# Fitting a nanobody to a flavodoxin-like domain

A protein surface that mixes nonpolar side chains with charges and exposed backbone poses a double problem: a binder must cover the oily parts while leaving polar groups with partners, whether protein or water. The target here, a flavodoxin-like domain-containing protein from Bilateria, presents such a surface across its helices, strands and loops. The binder is a nanobody (VHH). All structures and binding effects described here are computed predictions, not experimental findings.

Target sequence: MKSGSRNMIVFYGSQTGTAEEFAARLAKEATRYGMKAMVADPEECEMEDLPKLQEIENSLAVFCVATYGEGDPTDNAQEFFEWLNGGDADLSGLRYAVFGLGNKTYEHYNKVGIELDAKLEQLGAERVFELGIGDDDEK

Starting nanobody: EVQLQASGGGLVQAGGSLRLSCAASRSLSYFLIIGWYRQAPGKQRELVASIFGPSGINYPDSVKGRFAISRDNAENTVYLQMNSLKPEDTAVYYCNTLDARIEEFWGQGTQVTVSS

Residues are numbered sequentially along each chain, without an antibody numbering scheme. At the start, target Y33 is surrounded by binder I33, Y37, L47, S50, N96 and L98. Binder L32, F52 and I102 cover nonpolar surface nearby, and binder E104 forms a salt bridge with target R32. Each round mutates the best design so far, called the reference.

Round 1. Y30R in CDR1 and S50F in CDR2 give a far poorer predicted binder. In the reference, Y30 only grazes target F129, while S50 lies against target Y33 and hydrogen-bonds to its backbone. Phenylalanine cannot make that bond and may be too bulky, but the variant has no reliable modelled complex, and neither mutation can be blamed alone.

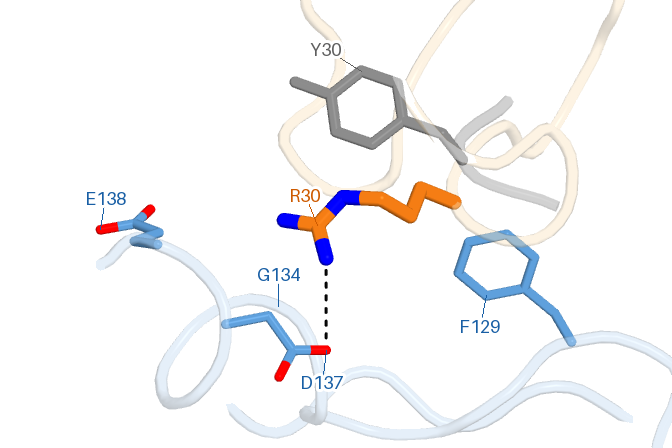
Y30R is shown with target F129, G134, D137 and E138, with the old side chain gray, the new one orange and target residues blue. Only one of the repeated predictions is pictured each time, with dashes for its possible hydrogen bonds; the text goes by what most predictions agree on, which may be fewer bonds.

Round 2. With S29F in CDR1 and S50M, the nanobody is predicted to bind far worse. S29 makes only a glancing contact with target F129, whereas replacing S50 again removes the hydroxyl that bonds to target Y33. The variant cannot be placed with confidence. Position 50 is a shared suspect, although S29F may contribute.

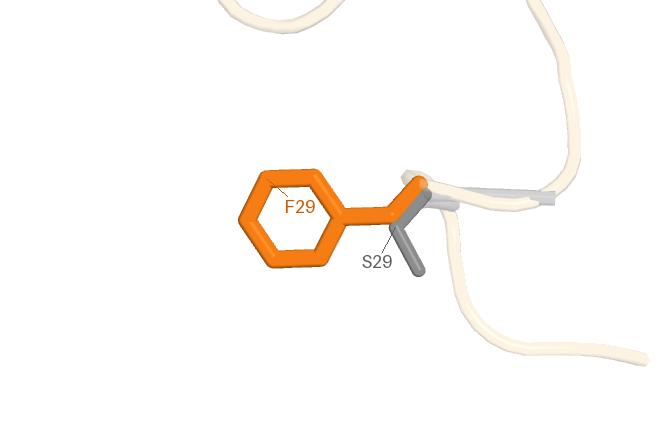
S29F is shown, with no target residue near enough to draw.

Round 3. F52N in CDR2 and R101W in CDR3 make predicted binding far worse. F52 covers a nonpolar patch of target M8, M35, L60 and V128, while R101 scarcely reaches target R25. Small, polar asparagine is probably a poor substitute for the ring, though without a dependable complex its effect cannot be separated from that of tryptophan.

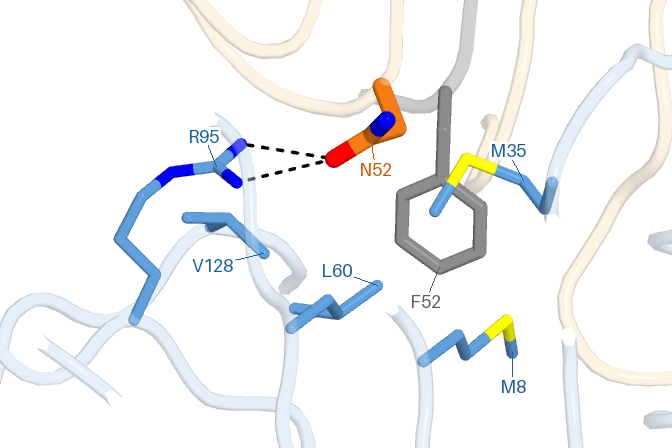
F52N is shown with target M8, M35, L60, R95 and V128.

Round 4. The variant carrying Y30L in CDR1 and S55L in CDR2 is predicted to bind worse. Position 30 brushes target F129 both before and after. Position 55 trades a hydrogen bond to target R95 for packing against target L60, R95 and V128. This suggests that nonpolar contact does not repay the lost bond, although Y30L may share the cost.

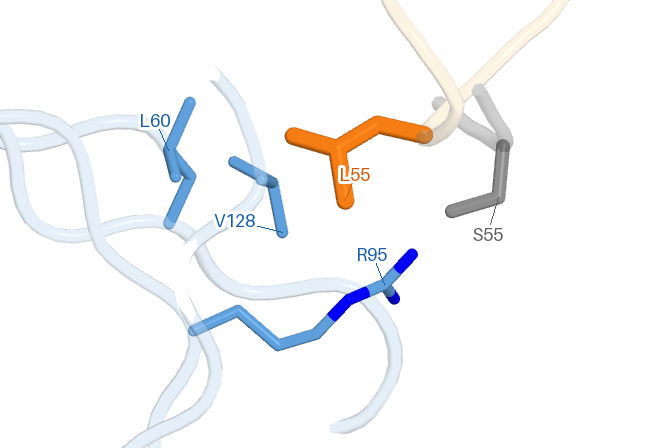
S55L is shown with target L60, R95 and V128.

Round 5. L98F and R101W, both in CDR3, yield a far poorer predicted binder. L98 fits against target E29 and Y33, where a rigid ring may crowd its neighbors. No trustworthy complex emerges, and because R101W also appears in round 3, tryptophan at that peripheral position is an equally possible cause.

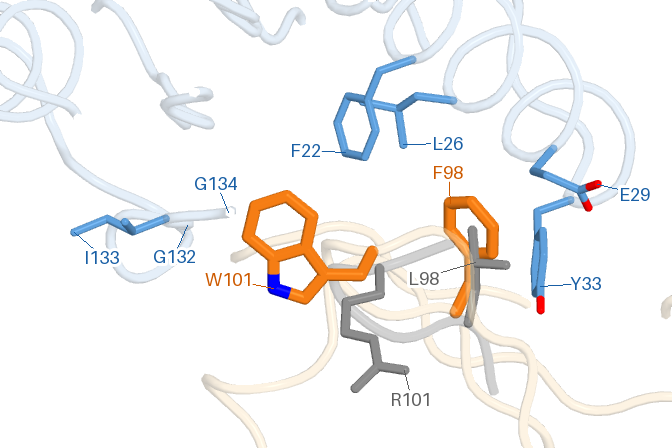
R101W and L98F are shown with target F22, L26, E29, Y33, G132, I133 and G134.

Round 6. Combining N58Y in CDR2 with N96Y in CDR3 gives a design predicted to bind far worse. Binder N58 rests on target G34, and N96 both touches and hydrogen-bonds to target Y33. These close approaches may leave too little room for tyrosine, but the variant's placement is too uncertain to tell. The starting design remains the reference.

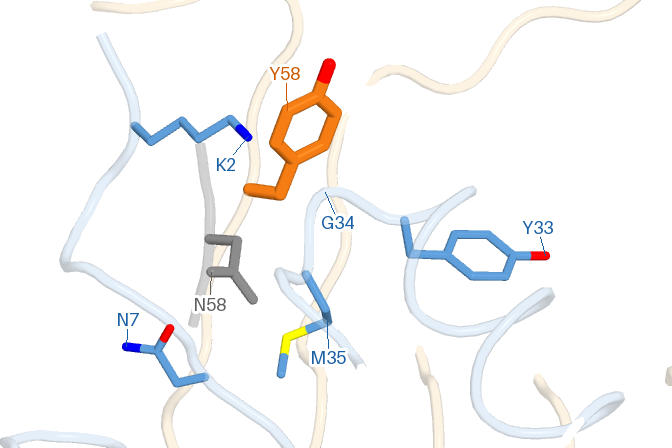
Binder N58Y is shown with target K2, N7, Y33, G34 and M35.

Round 7. I102L in CDR3 produces a better predicted binder. Leucine keeps the contacts with target helix residues F22, R25 and L26 but gives up target E29, and neighboring binder R101 gains a salt bridge to target E138. Isoleucine and leucine differ in branching rather than size, so the benefit plausibly comes from how the loop settles. I102L is carried forward.

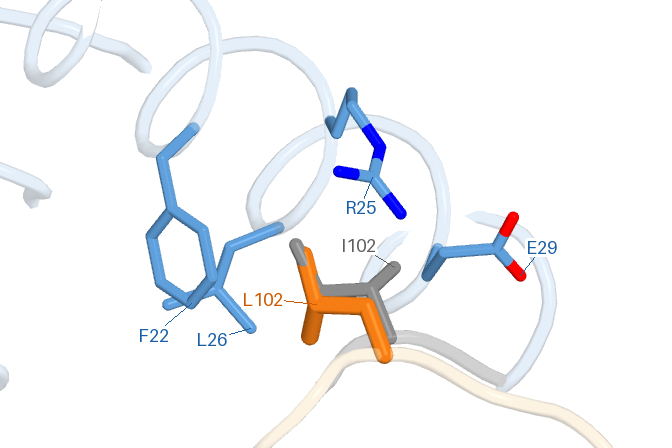
I102L is shown with target F22, R25, L26 and E29.

Round 8. With P54R and G56Y in CDR2, the design is predicted to bind better. Where proline simply lies against target V128, R54 makes a backbone-to-backbone hydrogen bond with it and also bonds to the backbone of target R127. Unlike proline, arginine has a backbone NH to offer. G56 has no steady contact, but Y56 lies against target M35, N58, S59, L60 and R95, hydrogen-bonding to target N7 and the backbone of target N58. Tyrosine's ring and hydroxyl suit such mixed surroundings. Binder F52 also gains target A97, while S55 bonds to target E126 and, through its own backbone, to target R95. Either mutation could drive the gain, and both enter the reference.

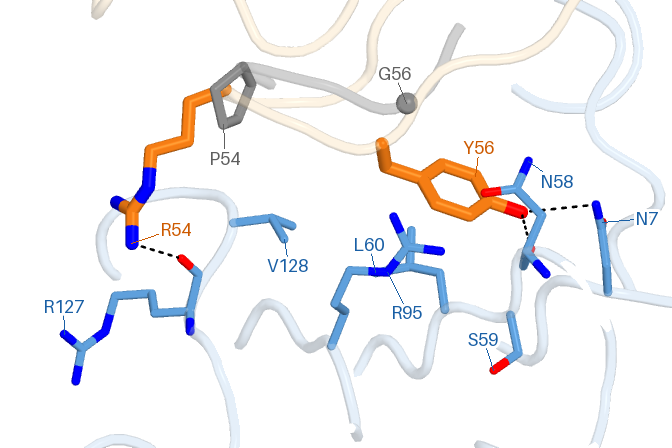
G56Y and P54R are shown with target N7, N58, S59, L60, R95, R127 and V128.

Round 9. S55N in CDR2 and A100S in CDR3 together make a better predicted binder. N55 keeps the backbone hydrogen bond to target R95 and the bond to target E126, and S100 sits on target F129 as alanine does. These unchanged contacts do not explain the improvement. Both mutations are kept.

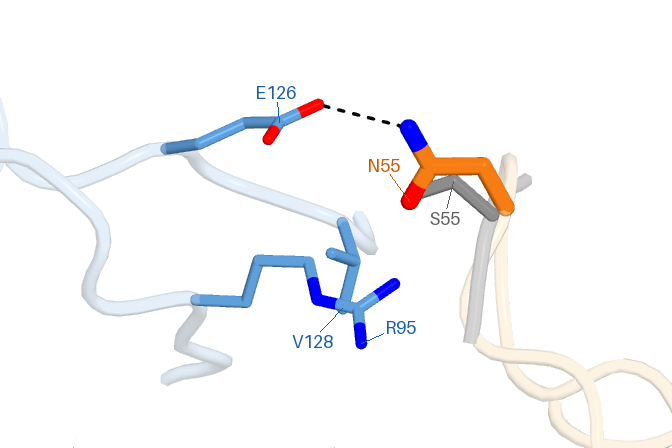
S55N is shown with target R95, E126 and V128.

Round 10. N96S in CDR3 leaves predicted binding about the same. Serine retains the hydrogen bond to target Y33 but loses the packing against it. New contacts may compensate: binder L32 meets target L26, binder I33 meets target A30, and binder E104 hydrogen-bonds to target Y33. The reference keeps N96.

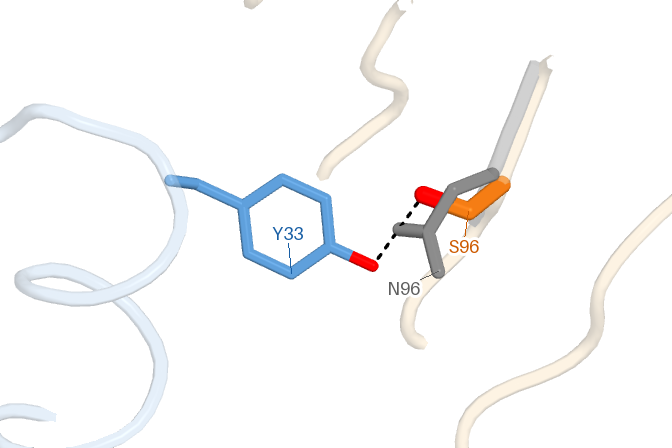
N96S is shown with target Y33.

Round 11. The CDR3 variant R101S is predicted to bind about as well as the reference. Arginine and serine alike only skim target R25, which suggests that the salt bridge seen in round 7 is not a lasting requirement. The mutation is not adopted.

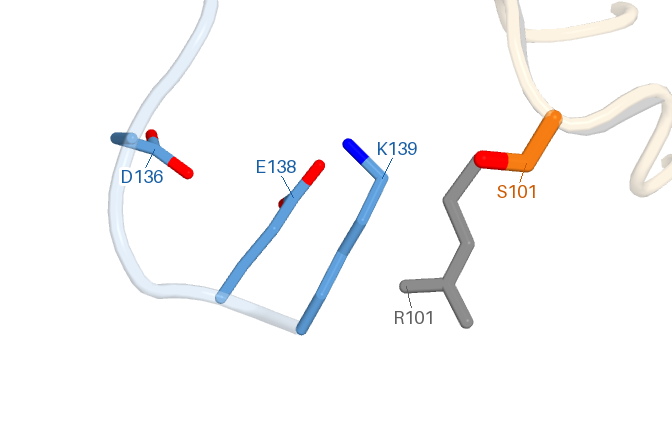
R101S is shown with target D136, E138 and K139.

Round 12. S50L in CDR2 gives a poorer predicted binder. Leucine touches target Y33 and M35 but cannot hydrogen-bond to the Y33 backbone. Binder I33 also loses target M35, F52 loses target A97, and N55 loses its backbone bond to target R95. This single mutation supports the inference from rounds 1 and 2 that position 50 needs a small, polar side chain. S50 stays.

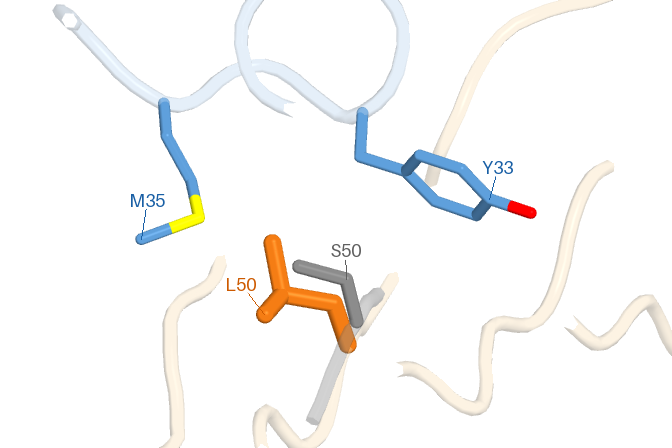
S50L is shown with target Y33 and M35.

Round 13. R101N in CDR3 makes no clear difference to predicted binding. Like arginine, asparagine has only marginal contact with target R25, consistent with a position that accepts various polar residues. The reference is unchanged.

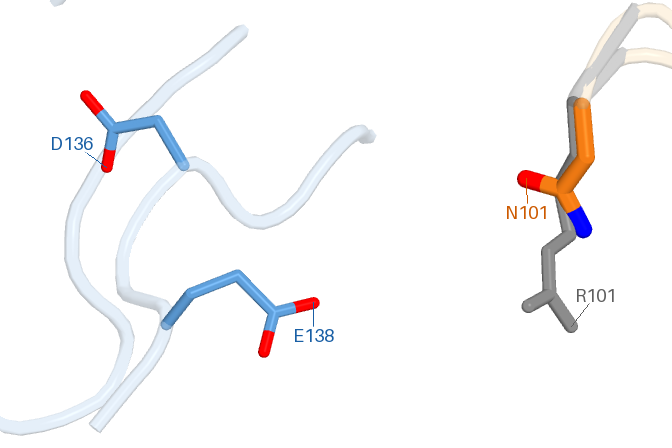
R101N is shown with target D136 and E138.

Round 14. With binder N58T in CDR2, predicted binding is essentially unchanged. Threonine still rests on target G34 but loses the hydrogen bond to target N58. That bond apparently adds little, perhaps because water can replace it. The reference retains asparagine.

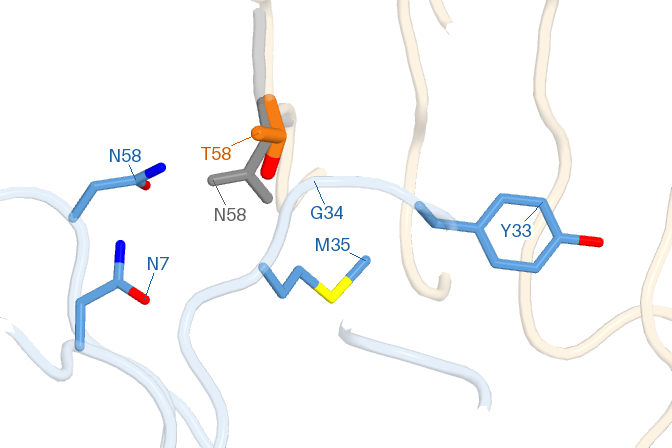
Binder N58T is shown with target N7, Y33, G34, M35 and N58.

Round 15. F31W and G35K, both in CDR1, give a design predicted to bind far worse. F31 makes only slight contact with target F129, as does G35 with target Y33, and the variant has no convincing modelled complex. A long, charged lysine might disturb the pocket around target Y33, but the contacts do not establish a cause. Neither mutation is kept.

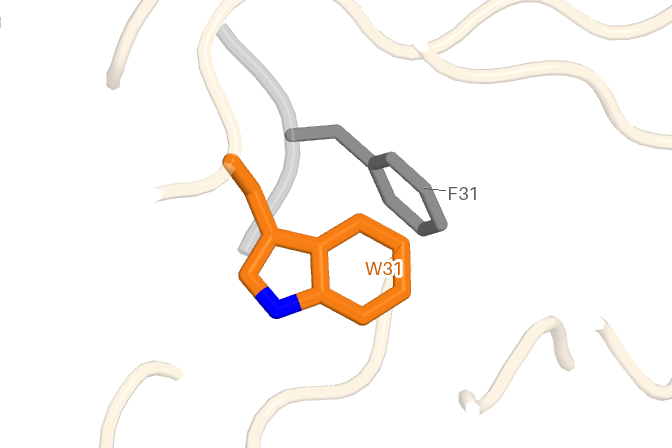
F31W is shown, with no target residue near enough to draw.

The best design is the reference from round 9, carrying P54R, S55N, G56Y, A100S and I102L. It is predicted to bind far better than the start, and its interface is modelled with confidence.

Final nanobody: EVQLQASGGGLVQAGGSLRLSCAASRSLSYFLIIGWYRQAPGKQRELVASIFGRNYINYPDSVKGRFAISRDNAENTVYLQMNSLKPEDTAVYYCNTLDSRLEEFWGQGTQVTVSS

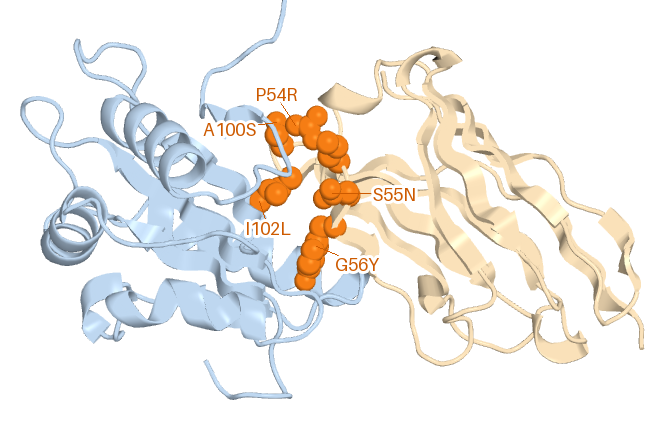
The final complex is shown with the target pale blue, the binder pale orange and side chains that differ from the start as orange spheres.

The predictions favor a binder that encloses target Y33 without crowding it. Binder I33, L47 and L98 supply nonpolar walls, Y37 adds a ring and a hydrogen bond to the backbone of target R32, and small polar residues at 50 and 96 bond to Y33 itself. Nearby, the favored design keeps L32 against target F99 and F129, aromatic F52 on the patch around target L60, leucine at 102 against the helix, and acidic E104 beside target R32. In CDR2, the predictions favor R54 and Y56 together, with a small polar residue between them, combining packing with hydrogen bonds to the target's loops.

Positions 58 and 101 tolerate the modest polar replacements tried. The clearest thing to avoid is a larger nonpolar side chain at 50. Paired mutations also argue, less certainly, against removing the ring at 52, placing leucine at 55, or adding bulk at 35, 96 and 98, close to target Y33.